The starting design is an 80-residue, three-helix minibinder modelled against a DUF488 family protein from Pseudomonadota. Every structure and outcome here is computed, so all statements about binding are predictions, not measurements.

Target sequence: MTAFRVARIYDYQPQSGETAIFLDRLYPRGVHKELMAQIVWLKALTPSSELRRWYHADPDNRYDAFAARYREELQDAEHQAALAELWRLAKAQPHTVLLTAVKHPERSHISVLLDYLHEG

Starting binder sequence: MSKKEYRKEVKRTIKKVEDELEDVEESLERNGASKESFKILKEFKKIGKVLKSYEGSPFILSVLESFHFILQIFQVLAVN

The two are predicted to dock like this:
Amino acid sequence: MTAFRVARIYDYQPQSGETAIFLDRLYPRGVHKELMAQIVWLKALTPSSELRRWYHADPDNRYDAFAARYREELQDAEHQAALAELWRLAKAQPHTVLLTAVKHPERSHISVLLDYLHEG
Amino acid sequence: MSKKEYRKEVKRTIKKVEDELEDVEESLERNGASKESFKILKEFKKIGKVLKSYEGSPFILSVLESFHFILQIFQVLAVN
């Protein structure tokens, strides 16, 4: 079973034997292109721009609905292709880290994705 | 791909381009991009509108996909 660890991109240092996959739609604030070149930016796996903007407009009241809608998006053809790519990358190296700029990954699209991955 | 499936994919890709333009703008704002970068983004928005007007044309899907890719490259260059 592949174990996925989670880190904020701001706390991340590249490690041998580990694939780093960045899972936000927006370019992370203040992160230089040399670091970005060492990670895989898998935007196609992220929540749609529409869903992200809708959630961001009222996050205190919208998380449960956001999580449900993102789970639905994960079922579509584009996200399924991105999931297949994620698994391919994860199997190529002993370790995989999922990176985000979000301050609280435990209550975010990352936690929704992790739950989805553990179910499959 | 059927004509109906092609039209659906064109509409979906137009939305992806529109979403990408908004995402790029937000990224430039967050990263303090130059005024020149925002001028270039403004021109890309105009191109996006022109491409949308060709929604019914043959080969428009590959043009839209190429434009989408260019926007992703531009974002990386503009914030560095």
């Amino acid at each position: 079973m592949t174990a996925f660890r989670v880190a904020r991109i701001y706390d991340y240092q590249p490690q041998s034997g580990e694939t780093a996959i960045f899972l936000d739609r927006l370019y992370p604030r203040g992160v230089h292109k040399e670091l970005m070149a060492q990670i895989v930016w898998l935007k196609a796996l992220t929540p749609s721009s529409e869903l992200r903007r809708w959630y961001h407009a009222d996050p205190d009241n919208r998380y449960d609905a956001f999580a449900a809608r993102y789970r639905e998006e994960l079922q579509d053809a584009e996200h399924q292709a991105a999931l297949a790519e994620l698994w391919r990358l994860a199997k190529a190296q002993p370790h995989t880290v999922l990176l985000t700029a979000v301050k609280h990954p435990e209550r975010s699209h990352i936690s929704v994705l992790l739950d989805y991955l553990h179910e499959g | 791909m059927s004509k109906k499936e092609y039209r659906k994919e064109v509409k979906r890709t137009i939305k992806k381009v529109e979403d990408e333009l908004e995402d790029v703008e937000e990224s430039l704002e967050r990263n303090g991009a130059s005024k020149e970068s925002f001028k270039i983004l403004k021109e890309f928005k105009k191109i996006g509108k022109v491409l949308k007007s060709y929604e019914g044309s043959p080969f428009i899907l590959s043009v839209l996909e190429s434009f989408h890719f260019i926007l992703q490259i531009f974002q990386v260059l503009a914030v560095n």

Helix 1 of the binder makes most of the contacts. Its acidic E20, E22, D23 and E26 form salt bridges with a basic patch made of the target's R25, K43, R52 and R53, while its R12 and K16 pair with target E78. Farther along, binder S27, R30 and N31 hydrogen-bond to the target loop running from L26 to G30. Near the binder's C-terminus, Q75, V76, V79 and N80 gather around target Y27.

Each variant is built from and compared with the current lead, the best design up to that point.

## Serine at 31

Q: What does N31S do to the starting design?

A: It ranks lower. Binder N31 hydrogen-bonds to the backbone of target G30, and the shorter serine may not reach as well. The variant has no reliable modelled pose in which to check that.

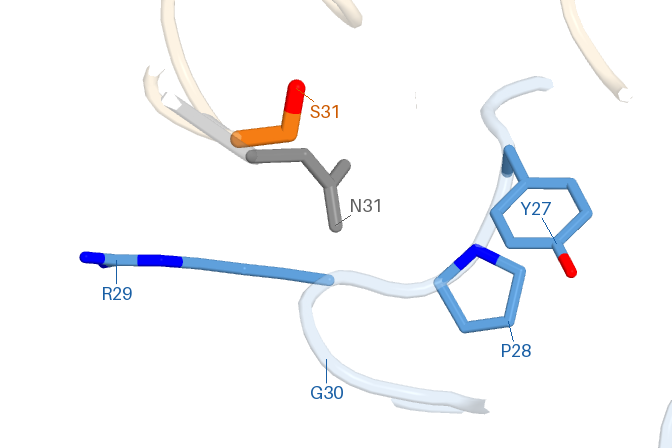
N31S near target Y27, P28, R29 and G30, with the old side chain gray, the new one orange and target residues blue. Throughout, dashed lines are the polar contacts of just the one model drawn; only those that persist from model to model count as bonds in the text.

## Positions 15 and 76

Q: How does K15I/V76S fare?

A: The pair is predicted to diminish binding. Binder K15 has no consistent target contact, whereas V76 rests against target Y27. A small polar serine could weaken that nonpolar contact, but the variant's placement is uncertain and either swap could be responsible.

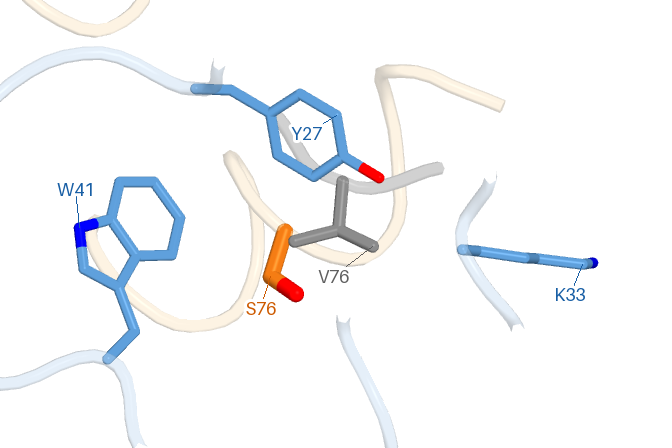
V76S with target Y27, K33 and W41.

## Positions 31 and 75

Q: What happens with N31Q/Q75W?

A: This variant ranks lower and finds no dependable pose. Both original residues hydrogen-bond to the target's backbone, N31 at G30 and Q75 at Y27. Larger side chains may upset that geometry, though their effects cannot be separated.

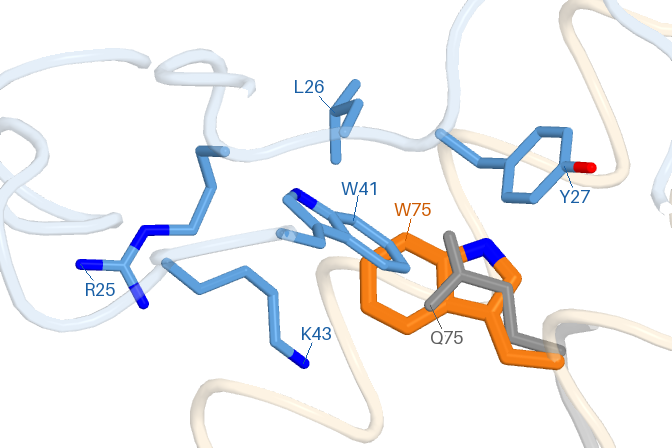
Q75W amid target R25, L26, Y27, W41 and K43.

## A swap on helix 2

Q: Does E36K change anything?

A: It is predicted to be harmless, ranking about level with the start. Neither glutamate nor lysine here keeps contact with the target, which probably explains why reversing the charge matters so little. The swap is not kept.

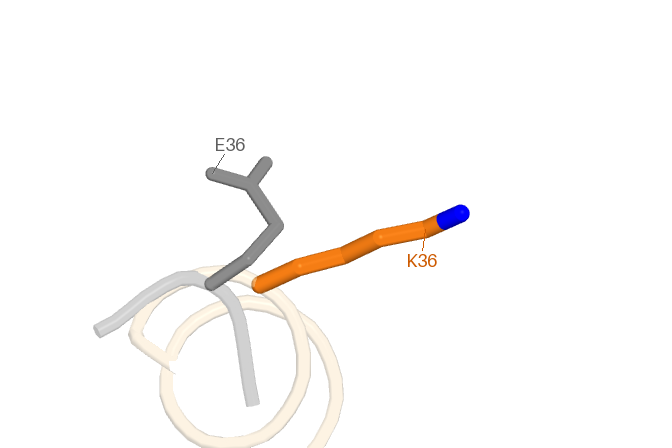
E36K, with no target residue close enough to draw.

## Aspartate at 31

Q: What comes of N31D?

A: The ranking barely moves. Binder residue 31 trades its hydrogen bond to target G30 for a salt bridge with target R29. Binder R30 shifts from target L26 toward Y27 and R29, and binder R12 loses its bridge to target E78. Gains and losses may cancel, and the starting design remains the current lead.

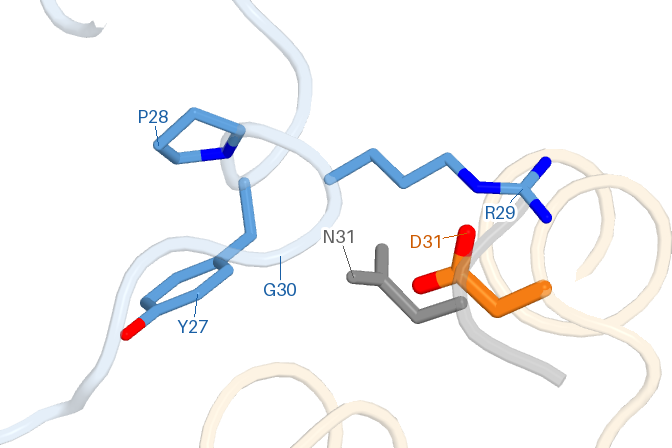
N31D beside target Y27, P28, R29 and G30.

## Positions 30 and 79

Q: How does R30W/V79H compare?

A: It ranks far lower, with no trustworthy pose. In the current lead, binder R30 lies against target L26 and V79 against target Y27. Rigid rings may fit poorly where a flexible chain and a compact one sit, but neither swap is tested alone.

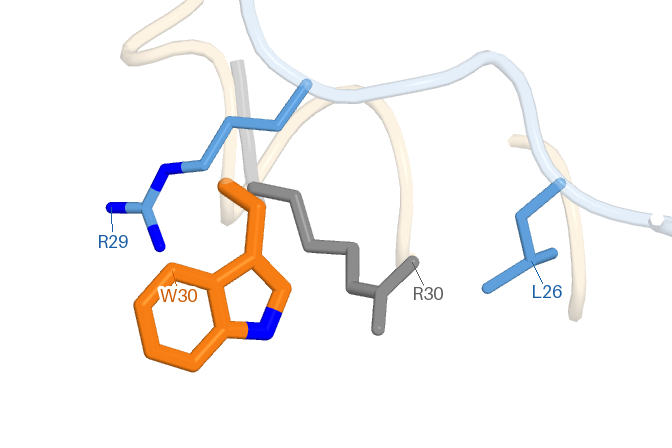
R30W near target L26 and R29, with the variant laid onto the earlier design's pose.

## Histidine at 75

Q: What is the effect of Q75H?

A: It is predicted to boost binding greatly and becomes the current lead. Binder Q75 touches target Y27 and hydrogen-bonds to its backbone, whereas H75 sits against target W41 and hydrogen-bonds to target K43. Binder V76 also moves from Y27 to W41.

Histidine's flat ring can lie against tryptophan while a ring nitrogen accepts a hydrogen bond from lysine. That combination plausibly outweighs what is lost, including the bonds from binder R12 to target E78 and from binder N80 to target K33.

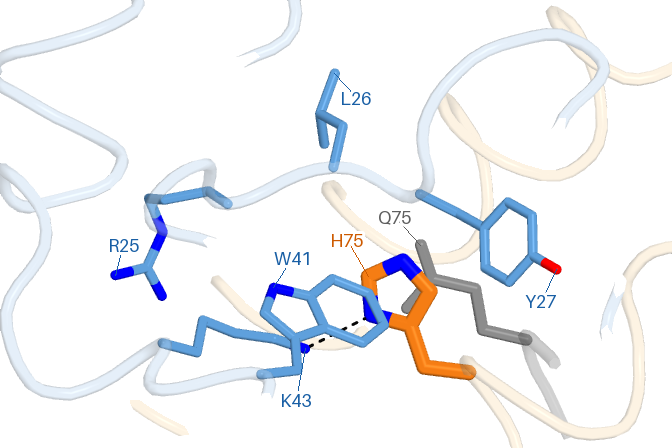
Q75H among target R25, L26, Y27, W41 and K43.

## Positions 22 and 27

Q: Where does E22K/S27D land?

A: It ranks far below the current lead. Binder K22 still touches target R53, but the salt bridge made by E22 is gone. D27 keeps serine's hydrogen bond to the backbone of target Y27 and presses against target L26 and Y27, while binder N31 loses its bond to target G30. Either the reversed charge or a crowded loop could account for the drop.

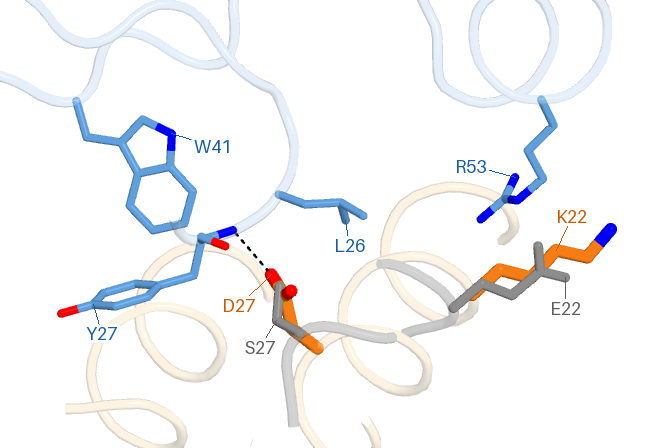
S27D and E22K with target L26, Y27, W41 and R53.

## Aspartate at 75

Q: What does H75D do?

A: It is predicted to be harmful. Aspartate might seem a natural partner for target K43, yet it loses histidine's hydrogen bond there and only grazes target Y27 and W41. Binder V76 slips from W41 back to Y27, and binder S27 loses its backbone partner. This suggests that histidine's shape serves the spot better than a negative charge does.

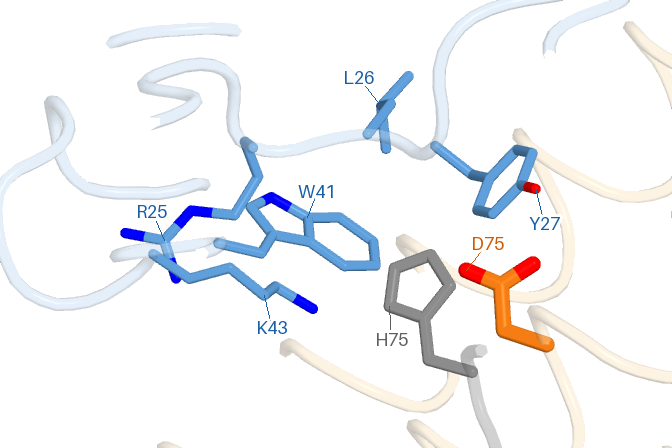
H75D with target R25, L26, Y27, W41 and K43.

## Positions 27 and 30

Q: How does S27I/R30Q perform?

A: Predicted binding falls sharply, and the pose becomes uncertain. Isoleucine lacks the hydroxyl that binder S27 offers to the backbone of target Y27. Glutamine removes a positive charge from near target R29 and R52, but may cover target L26 less well than R30 does. Either could contribute.

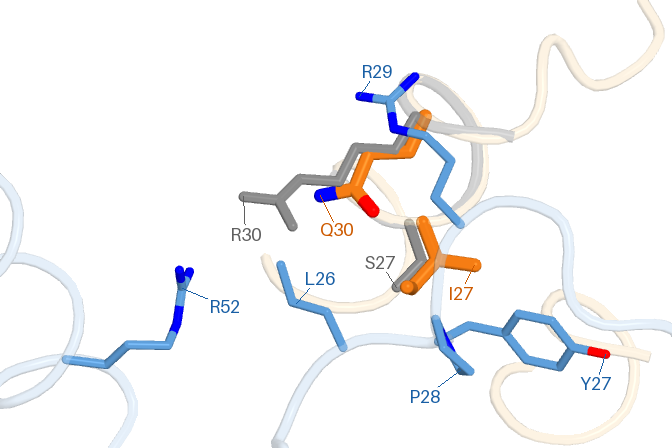
R30Q and S27I near target L26, Y27, P28, R29 and R52, with the variant laid onto the earlier design's pose.

## Positions 16 and 19

Q: What follows from K16E/D19E?

A: The variant ranks much lower. Binder E19 keeps aspartate's contact with target S49 and adds a salt bridge to target R25. However, where K16 brushes target E78, E16 sets one negative charge beside another. That repulsion is a likely cause, although the longer side chain at 19 may also play a part.

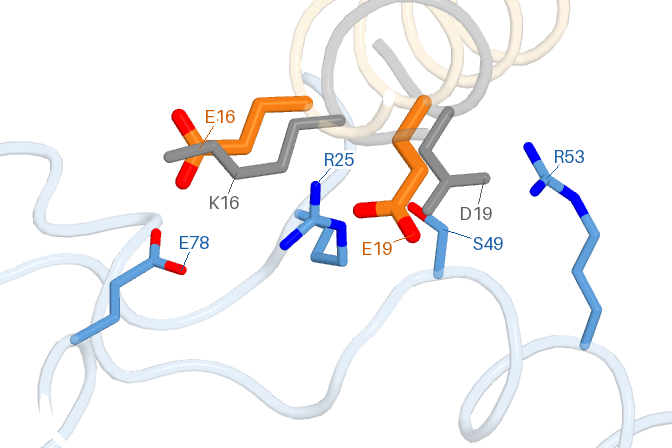
D19E and K16E with target R25, S49, R53 and E78.

## Arginine at 26

Q: What about E26R on its own?

A: It is predicted to be very harmful. Binder E26 leans on target L26 and forms a salt bridge with target R52. The variant has no reliable pose, but placing a large positive side chain beside the target's arginines is a plausible reason for the decline.

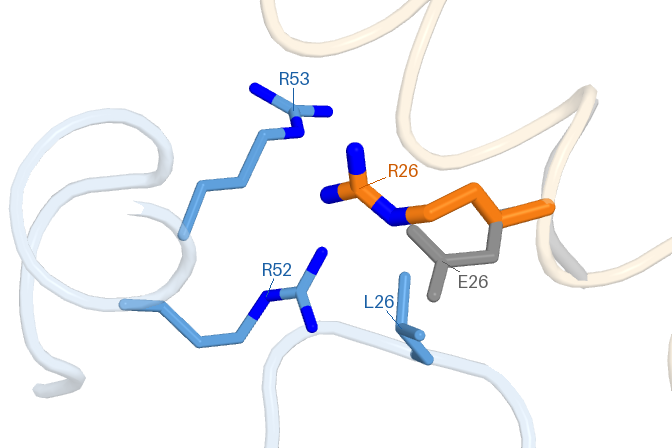
E26R near target L26, R52 and R53, with the variant laid onto the earlier design's pose.

## Positions 23 and 26

Q: What is the result of D23Q/E26L?

A: It ranks far lower and cannot be placed with confidence. Binder D23 sits at the heart of the site, bridging target R25 and R53, hydrogen-bonding to S49 and touching L26. Neutralizing it together with binder E26 probably leaves the basic patch short of partners.

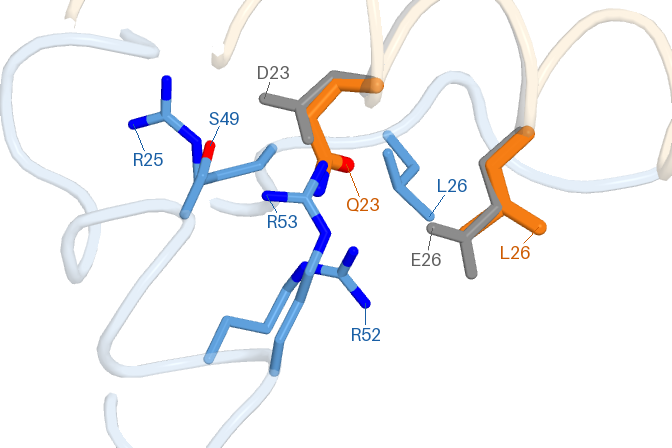
D23Q and E26L near target R25, L26, S49, R52 and R53, with the variant laid onto the earlier design's pose.

## Positions 19 and 80

Q: How does D19S/N80A turn out?

A: It is predicted to diminish binding. Binder D19 rests on target S49, while serine only skims S49 and R53. At the binder's tail, alanine makes closer contact with target K33 than N80 does. These small shifts do not clearly explain the result.

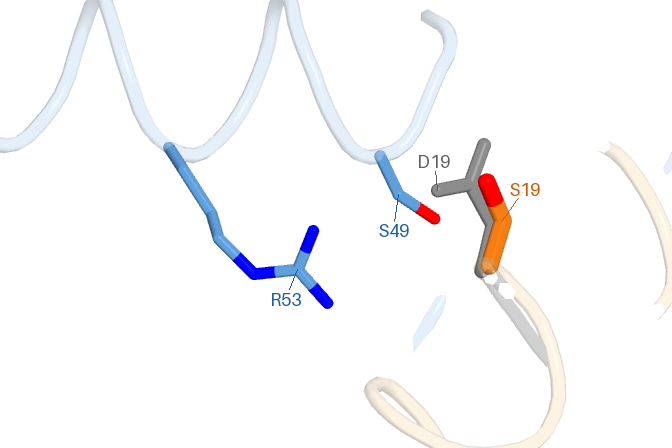
D19S beside target S49 and R53.

## Positions 26 and 80

Q: What does E26T/N80Q bring?

A: Predicted binding is essentially unchanged, so the current lead stays. Binder T26 gives up the salt bridge to target R52 but still touches target L26, and Q80 settles against target K33. Binder D19 takes over from D23 in bridging target R53, and binder K16 pairs with target E78. The bridge to R52 therefore looks dispensable, at least in this combination.

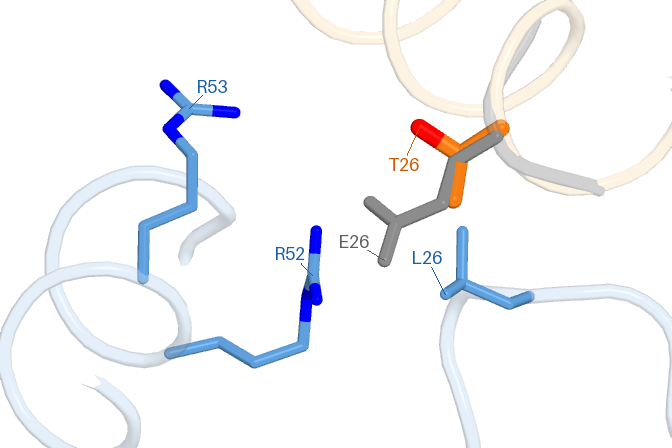
E26T with target L26, R52 and R53.

## Positions 19 and 20

Q: Where does D19Y/E20L stand?

A: It falls far down the ranking, without a credible pose. Leucine cannot make the salt bridge from binder E20 to target K43, and tyrosine may be too bulky for the space beside target S49. The two effects cannot be told apart.

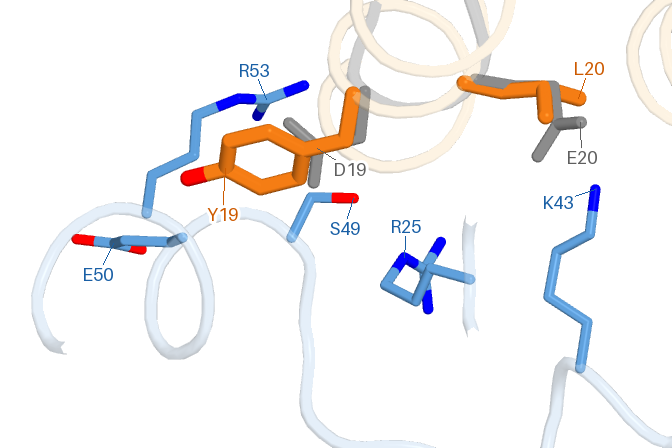
D19Y and E20L near target R25, K43, S49, E50 and R53, with the variant laid onto the earlier design's pose.

## Positions 28 and 72

Q: What happens with L28I/Q72E?

A: It ranks higher, and both swaps join the current lead. Binder residue 28 has no lasting target contact before or after. Q72 has none either, but E72 just reaches target K43, where its negative charge may help. Binder K16 also bridges to target E78, and binder N31 gains a hydrogen bond to the backbone of target Y27. A subtle repositioning could be involved, and neither swap can take sole credit.

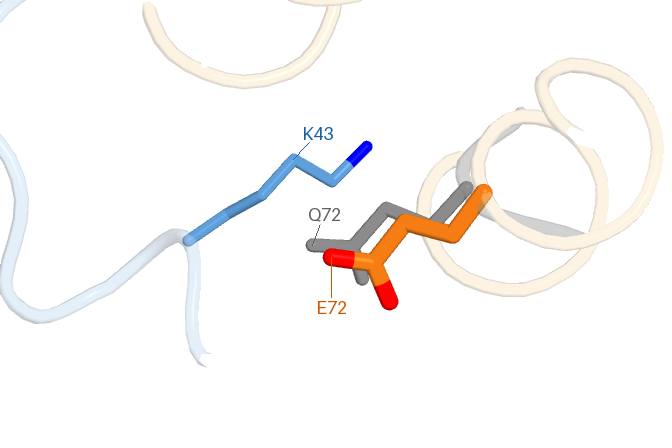
Q72E near target K43.

## Positions 19 and 65

Q: How does D19G/E65L compare?

A: The pair is predicted to be helpful and is carried forward. Binder G19 has only slight contact with target S49 and R53, in place of aspartate's firmer contact with S49, while neighboring binder E20 gains a salt bridge to target R25. Residue 65 makes no sustained target contact in either form.

Removing the side chain at 19 may let helix 1 settle differently. Still, glycine usually destabilizes helices, and the variant with serine here ranks lower, so the leucine could matter too.

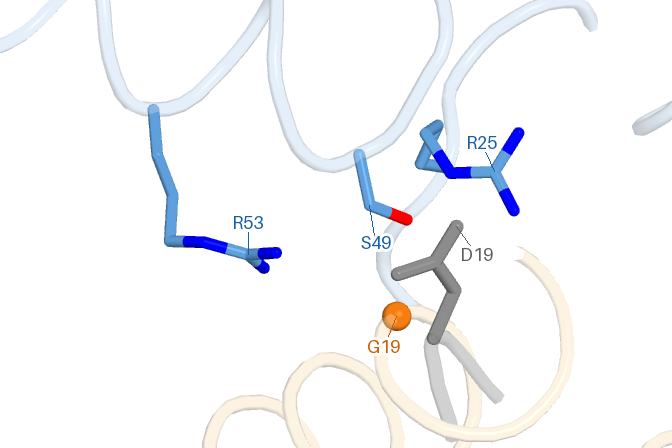
D19G with target R25, S49 and R53.

## What this target wants

The best design overall carries D19G/L28I/E65L/Q72E/Q75H and ranks far higher than the start, with a confidently predicted interface.

Final binder sequence: MSKKEYRKEVKRTIKKVEGELEDVEESIERNGASKESFKILKEFKKIGKVLKSYEGSPFILSVLLSFHFILEIFHVLAVN

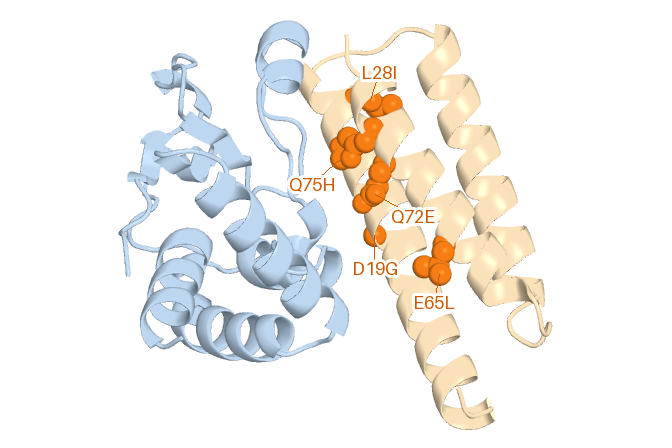
The whole final complex, with the target pale blue, the binder pale orange and side chains that differ from the start as orange spheres.

The predictions favor an acidic face on helix 1. Binder E20 pairs with target R25 and K43, E22 with R53, and D23 with R25 and R53. Binder position 26 touches target L26 and takes glutamate, or threonine alongside N80Q. Near target E78 the preference appears to reverse, with positive R12 and K16 as the binder's partners.

Along the target loop, the favored designs keep a small, polar S27 and an N31 to hydrogen-bond with the backbone, plus R30 against target L26. On helix 3, the best-supported choice is histidine at 75, which meets both target W41 and K43. Compact nonpolar V76 and V79 cover target W41 and Y27. Glycine at 19 and glutamate at 72 are favored only as parts of paired swaps.

The clearest things to avoid, each tested alone, are arginine at binder position 26, serine at 31 and aspartate at 75. Paired swaps also argue, less firmly, against lysine at 22, glutamate at 16, removing the acids at 20 and 23, and larger side chains at 19 and 27.